Client: Here is the target, an RES domain-containing protein from Gammaproteobacteria: MTKVAWRISNYTDLSGIGGTITAGRWHHKGQPVVYLADSPATALLEVLVHFEMSIDELPDQFTLLRVELPSSASEMSVEASLPEAWPQQQQLTRSLGSQWLNESNSLLLKVPTVIVPHNCNYLFNPRHPDASLARLSVEQFPLDLRLIG

The starting design is an 85-residue minibinder: RRRRYRRRLARRLADLFEDHPRARRRDRRIFDRNRDYYRRLRPDLDDDLDDYDLFLNFIVDIIEDQIENSDRSVDEILDDLADDD

The predicted pose of the binder on its target:
């Protein structure tokens, strides 16, 4: 069985170049990394909770990336290492993700989300040797206005 | 739609890069290495865009991606961009 992970982005590749330009919750500035969600629903929730746009600035369509990986793709997890208050401890989460990126011991790092329990995200390390095994497909889907109103 | 938002963000970004030329040069080098690939990703962009406007669009796409895929505000991202390492 292959693993499938998801991302909403107009930047339709897995180079992780944004990580070299800005930091995120799980990485310091300067490191290529791609954030993926465990489902399209998780990916959409991440977008909707972080929008700083007014309702008339929202896009009609989202670009959804489907990332397919072989079942042999290596995966680690940080959940057992996290304190209860981890959502408020961004220096800790950045250090953990950056250490994982530097060590490059797995292609994926499973990380929890702050939005809804039992969902997860994955970090994808573009510099890991198995990154070339990922297969990417792209599709569009519309914004359902009931989600924001 | 998103066009108004993107124009506002591009203006803020241009102002930021005027005030932080080392950060601009660092990110410009990243863009320069990826220019041809980026044009393939965005065939919808106007062929007439000058190179600096193309660079700004590249960074705006990255900022929007960070907003959509991380829990960082625009202000936090812009502060991080201004930080010259």
């Amino acid at each position: 069985m292959t693993k499938v992970a998801w991302r909403i982005s107009n930047y339709t590749d897995l180079s992780g170049i944004g990580g070299t330009i800005t930091a995120g919750r799980w990485h310091h500035k300067g490191q290529p990394v791609v954030y993926l969600a465990d489902s399209p629903a998780t990916a959409l929730l991440e977008v909707l909770v972080h929008f700083e746009m007014s309702i008339d600035e929202l896009p009609d369509q989202f670009t959804l990336l489907r990332v397919e990986l072989p079942s042999s793709a290596s995966e680690m997890s940080v959940e057992a290492s996290l304190p209860e208050a981890w959502p408020q401890q961004q220096q800790l989460t950045r250090s953990l993700g950056s250490q994982w990126l530097n060590e490059s011991n797995s292609l994926l790092l499973k990380v929890p989300t702050v939005i809804v329990p039992h969902n997860c995200n994955y970090l994808f390390n573009p510099r890991h040797p198995d990154a070339s095994l990922a297969r990417l497909s792209v599709e569009q889907f519309p914004l359902d206005l009931r989600l924001i109103g | 739609r998103r066009r108004r938002y993107r124009r506002r963000l591009a203006r803020r970004l241009a102002d930021l890069f005027e005030d932080h030329p080392r950060a601009r040069r660092r990110d410009r080098r990243i863009f320069d290495r990826n220019r041809d690939y980026y044009r393939r990703l965005r065939p919808d962009l106007d062929d007439d865009l000058d190179d600096y406007d193309l660079f700004l669009n590249f960074i705006v796409d990255i900022i929007e991606d960070q907003i959509e895929n991380s829990d960082r505000s625009v202000d936090e991202i812009l502060d991080d961009l201004a930080d010259d390492d």

Where do they meet?

Consultant: Binder helix 1 lies near target M53, D56 and E57. Helices 2 and 3 cover target I17 and I21, with helix 3 continuing toward R7 and V47. The next loop and helix 4 meet target T22, A23 and K29. All structures and binding outcomes here are predictions, not measurements.

Client: The first mutant has R4K and D80H. Binder R4 forms a salt bridge with target D56, while D80 hydrogen-bonds to the target's A23 backbone and, through its own backbone, to K29. What happens?

Consultant: Computed binding goes down. The mutant cannot be placed reliably on the target, so contacts offer no explanation, and neither substitution can be singled out.

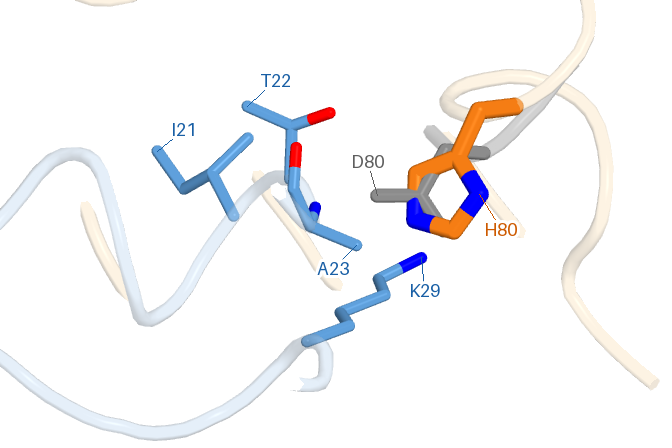
D80H beside target I21, T22, A23 and K29, with the old side chain gray, the new one orange and target residues blue. Here and below, any dashes link polar atoms that lie close in one sampled model; only those that persist from model to model count as bonds in the text.

Client: What about Y38T with I77H? Y38 only grazes target Y11, as I77 does target T22.

Consultant: It ranks about the same, so the starting design stays. T38 remains marginal, while H77 rests against target T22 and hydrogen-bonds to it without evident benefit.

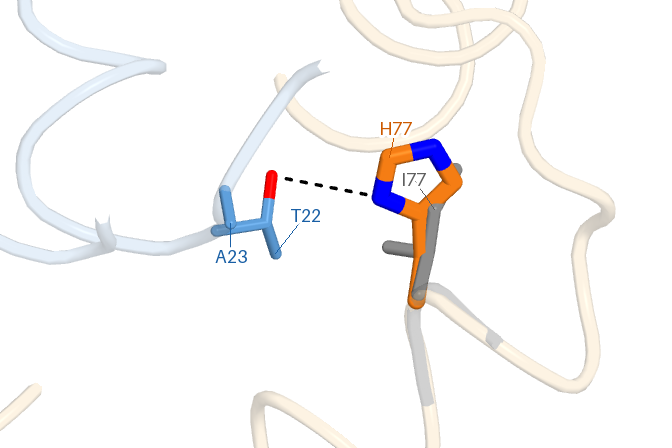
I77H beside target T22 and A23.

Client: And E68G with S73T? E68 lies against target V47, and S73 brushes target E52.

Consultant: Computed binding holds steady. G68 and T73 make only faint contact, which suggests the glutamate at 68 contributes little.

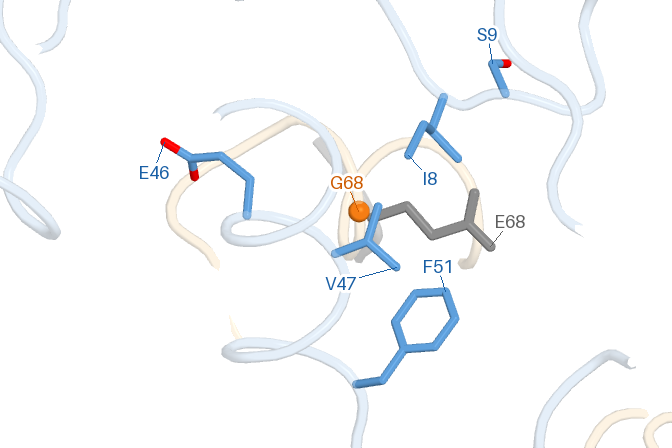
E68G with target I8, S9, E46, V47 and F51.

Client: Suppose E68D, by target V47, comes with R72P. R72 touches target A23 and hydrogen-bonds to its backbone, close to the like charge of target R94.

Consultant: The ranking hardly moves. D68 still meets target V47. P72 removes the charge but also most of the contact with target A23, so the effects may cancel.

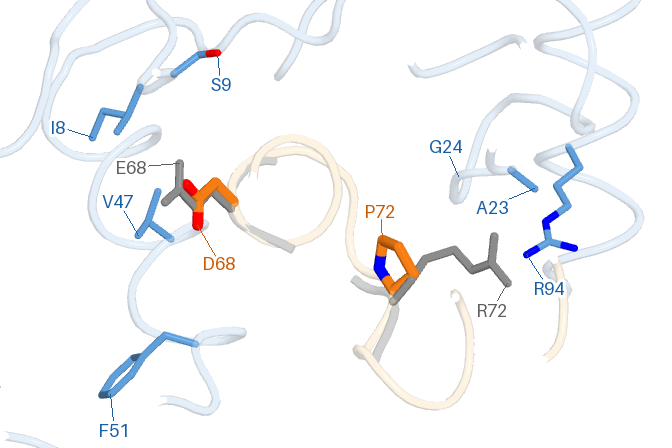
E68D and R72P among target I8, A23, G24, V47 and R94.

Client: How about R2L and E68V? R2 rests on target M53 and P59, and E68 on target V47.

Consultant: This one ties with the starting design. L2 keeps the same partners, and V68 reaches target F51 as well as V47, apparently too small an addition to matter.

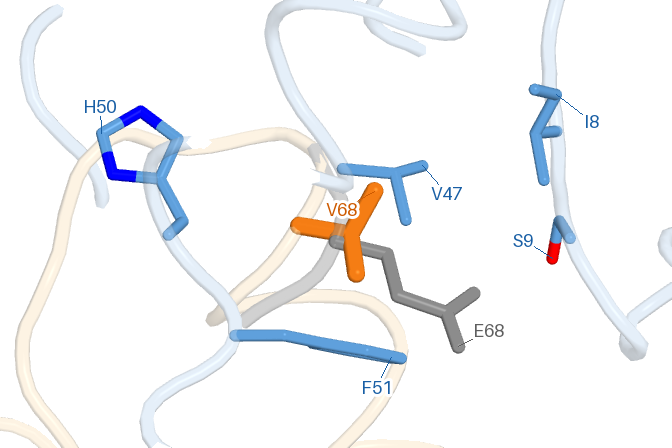
E68V near target I8, S9, V47, H50 and F51.

Client: Then R8K with D80F? R8 has a salt bridge to target E57, and D80 has its hydrogen bonds to target A23 and K29.

Consultant: The mutant ranks worse and has no dependable bound structure. As with D80H, a ring replaces the aspartate, which casts suspicion on position 80, though R8K could contribute.

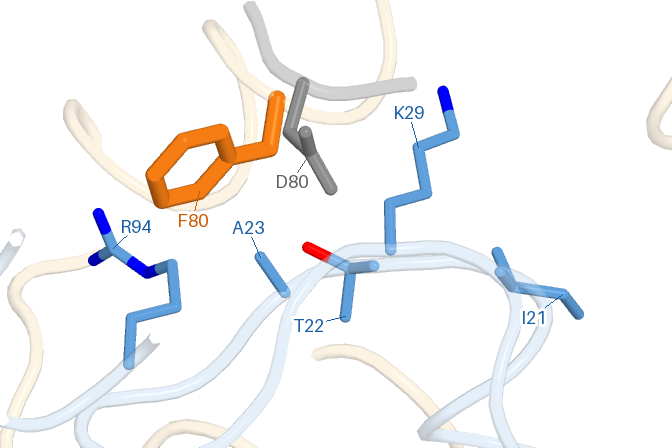
D80F beside target I21, T22, A23, K29 and R94.

Client: What does R72M do alone? It replaces the arginine that bonds to target A23 and sits near target R94.

Consultant: Computed binding goes up sharply, making this the best design so far. M72 lies against target A23 and G24, and binder S70 trades its hydrogen bond to target H50 for a backbone bond with R25 and contact with Y35. Methionine probably relieves charge repulsion while preserving packing. Proline also removes the charge, but makes little contact.

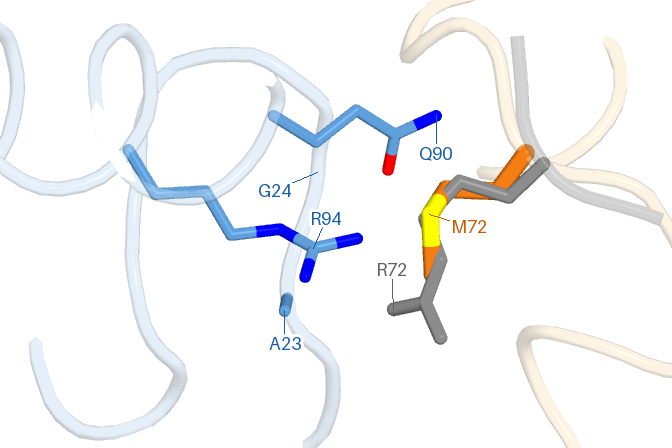
R72M with target A23, G24, Q90 and R94.

Client: Keeping M72, what of S73H and V74H? S73 skims target E52, while V74 touches it and makes a backbone hydrogen bond to it.

Consultant: That ranks worse. H74 retains both interactions and H73 stays peripheral, but binder Y5 loses target E57 and binder L81 loses target I21. The larger rings may shift how the binder sits.

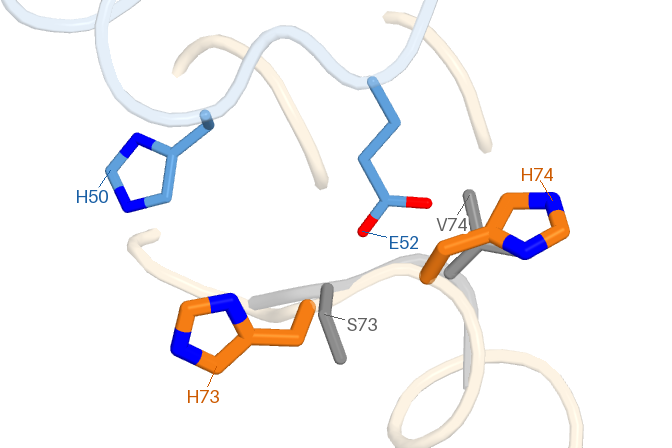
S73H and V74H near target H50 and E52.

Client: And R1I? In the best design so far, R1 touches target E57, hydrogen-bonds to the L58 backbone and forms a salt bridge with D60.

Consultant: Computed binding is essentially unchanged. I1 merely brushes target P59, so those terminal contacts seem dispensable, perhaps because chain ends are mobile.

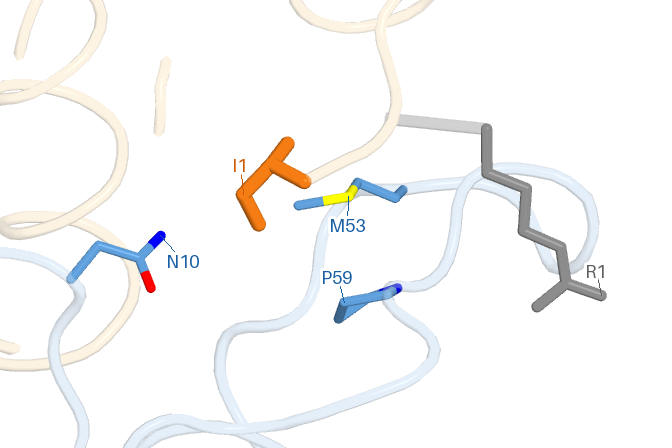
R1I near target N10, M53 and P59, with the old binder laid onto the new pose.

Client: What if R4K accompanies D80Y? R4 now only grazes target E57, and D80 still bonds to target A23 and K29.

Consultant: It ranks far worse. K4 stays marginal. Y80 touches target A23 but loses the hydrogen bond to it, and binder Q66 and L81 lose interactions with target T22. The bulky ring is the likelier cause, though the pair doesn't isolate it.

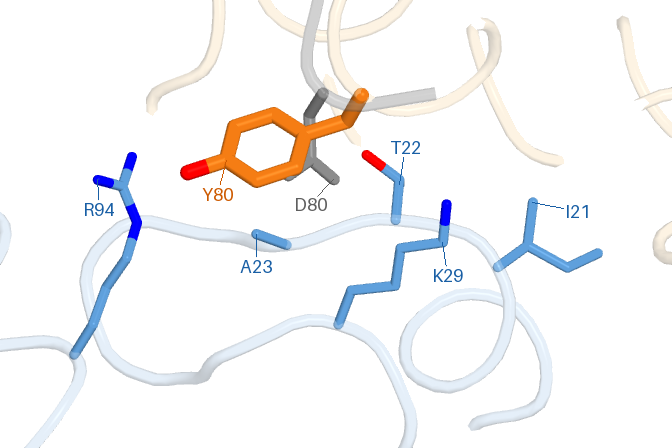
D80Y beside target I21, T22, A23, K29 and R94.

Client: Take Y37L with L81R. Y37 hydrogen-bonds to target D13 and S15, and L81 sits against target I21 and T22.

Consultant: Computed binding goes down steeply. L37 has no hydroxyl to make those bonds. R81 bonds to the target's I21 backbone but brings positive charge near target K29. Either change could account for the drop.

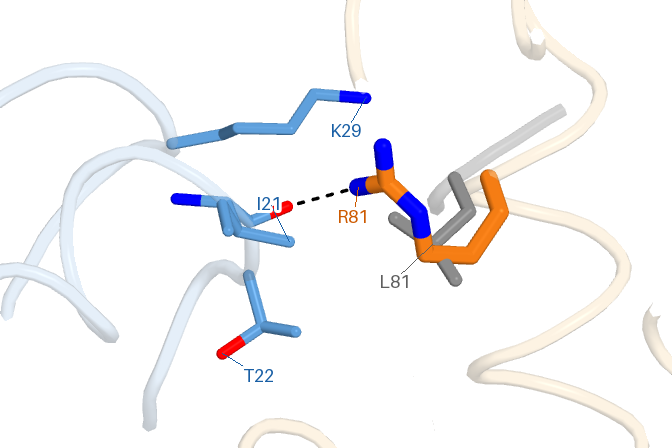
L81R with target I21, T22 and K29.

Client: And D80W by itself, replacing the aspartate bonded to target A23 and K29?

Consultant: It ranks far worse, and here position 80 alone is responsible. W80 contacts target A23 and R94 and keeps the backbone bond to K29, but the hydrogen bond to A23 disappears. Extra bulk seems a poor exchange for that small polar contact.

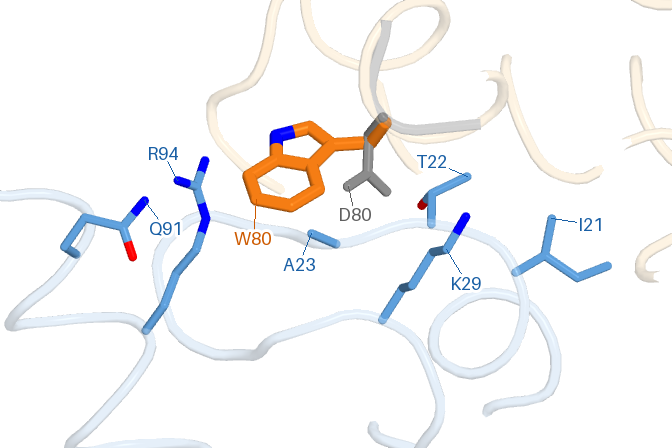
D80W among target I21, T22, A23, K29, Q91 and R94.

Client: How does R2L fare with D80S? R2 now just skims target N10 and E57, while D80 has the same two hydrogen bonds.

Consultant: It comes out level, so neither is kept. L2 meets target M53, and S80 preserves the bonds to target A23 and K29. Position 80 appears to need a small hydrogen-bonding group more than a negative charge.

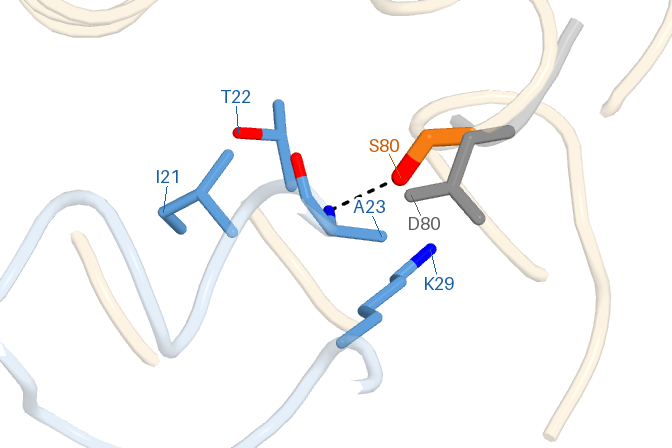
D80S beside target I21, T22, A23 and K29.

Client: What about Y37P and Q66F? Y37 bonds to target D13 and S15, and Q66 to target T22 and the A23 backbone.

Consultant: Computed binding goes down a long way. F66 touches target G18, G19, T22, H27 and Y35, yet both positions lose their hydrogen bonds. Proline may also distort helix 2, so the blame cannot be divided.

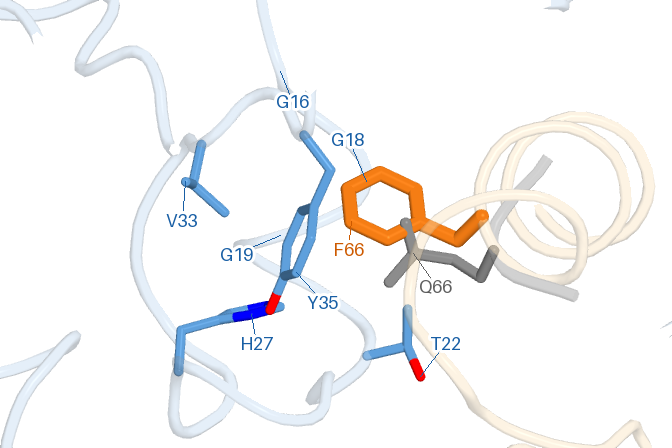
Q66F among target G18, G19, T22, H27 and Y35.

Client: Consider E68W with I77V. E68 rests on target V47, and I77 now sits against target T22.

Consultant: This ranks better, and both substitutions join M72 in the best design so far. W68 spreads over target I8, V47 and F62 and gains a backbone hydrogen bond with V47, while V77 keeps target T22. Covering that hydrophobic patch is a plausible reason, although valine may share the credit.

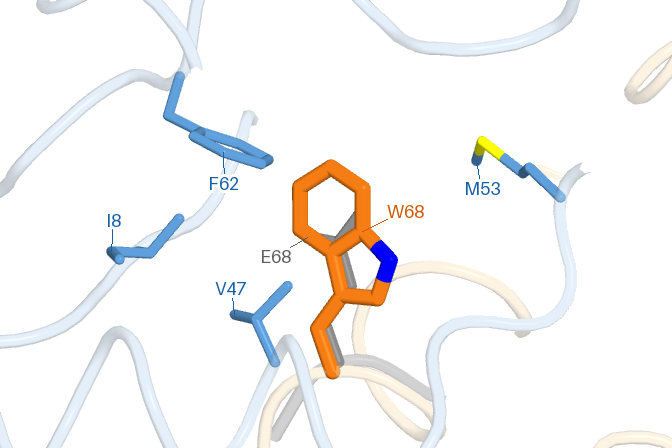
E68W with target I8, V47, M53 and F62.

Client: Then what does W68M do, given tryptophan's contacts with target I8, V47 and F62?

Consultant: Computed binding stays about the same, and W68 remains. M68 covers target I8, V47 and F51. Both large hydrophobic residues reach target I8, which may distinguish them from glycine, aspartate and valine.

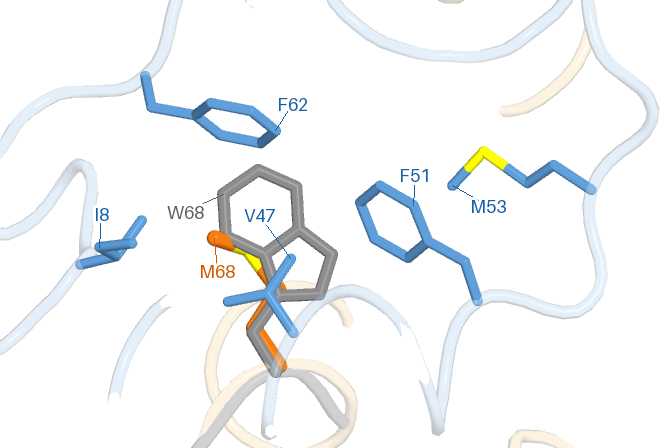
W68M near target I8, V47, F51, M53 and F62.

Client: And L41I with D80S? L41 touches target Y11, while D80 both touches and hydrogen-bonds to target A23 and K29.

Consultant: Computed binding goes up, and both are carried forward. S80 keeps the hydrogen bonds and adds contact with target T22. I41 stays on target Y11, which gains packing from binder Y38 and a backbone hydrogen bond from binder F58. A closer fit there may help, since D80S with R2L brings no gain, but neither substitution is isolated.

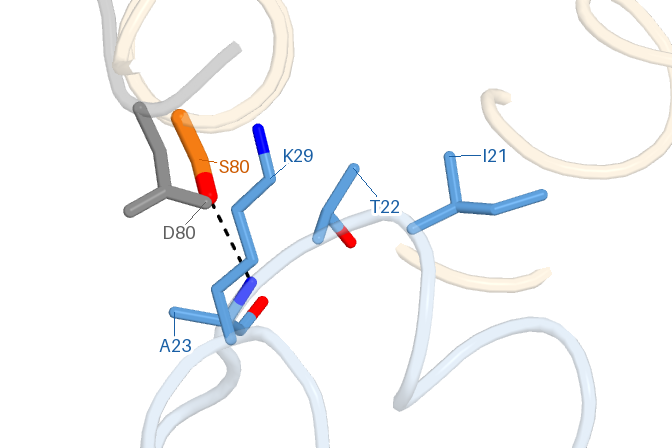
D80S with target I21, T22, A23 and K29.

Client: What comes of N34G and V77W? N34 lies against target I17, and V77 against target T22.

Consultant: The mutant ranks far worse. G34 has no lasting target contact, W77 still meets target T22, and hydrogen bonds to target N10 and Y11 are lost elsewhere. Glycine may loosen helix 2, or tryptophan may displace helix 4.

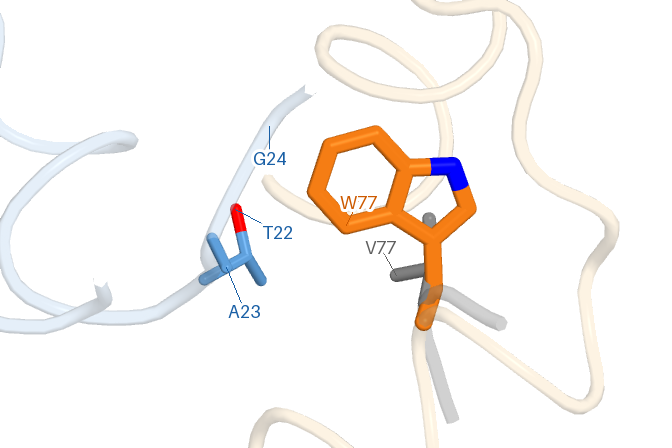
V77W beside target T22, A23 and G24.

Client: Which design is best overall?

Consultant: The one with L41I, E68W, R72M, I77V and D80S. It ranks far better than the start, and its predicted interface is confident: RRRRYRRRLARRLADLFEDHPRARRRDRRIFDRNRDYYRRIRPDLDDDLDDYDLFLNFIVDIIEDQIWNSDMSVDEVLDSLADDD

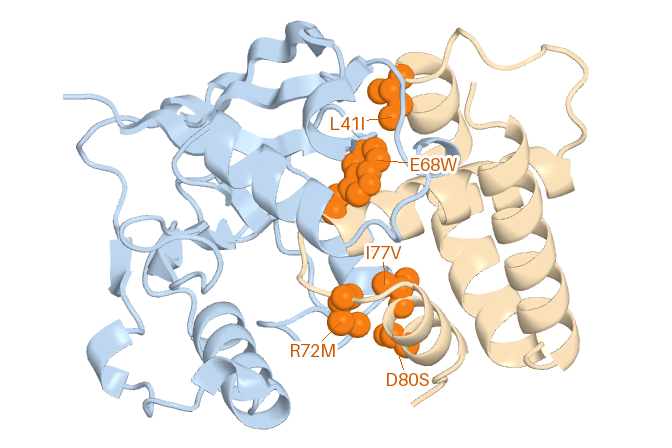
The final complex, with the target pale blue, the binder pale orange and side chains that differ from the start as orange spheres.

Client: So what does this target want from a binder?

Consultant: Most clearly, the predictions favor an uncharged side chain at binder position 72 that can pack against target A23 and G24, as methionine does. They also favor a small hydrogen-bonding residue at 80, serine or aspartate, and probably a large hydrophobic one at 68, over target I8 and V47.

In the final model, binder I30, I41, F58 and I62 cover the hydrophobic surface of target Y11, I17 and I21, while binder D65 pairs with target R7. Of those binder positions, only 41 is varied. Paired substitutions tentatively support keeping binder Y37 and Q66 for hydrogen bonds, and N34 and L81 for packing.

The predictions disfavor rings at 80 and positive charge near target R94. Less certainly, they disfavor arginine at 81 beside target K29, paired histidines at 73 and 74, tryptophan at 77, and glycine or proline within helix 2.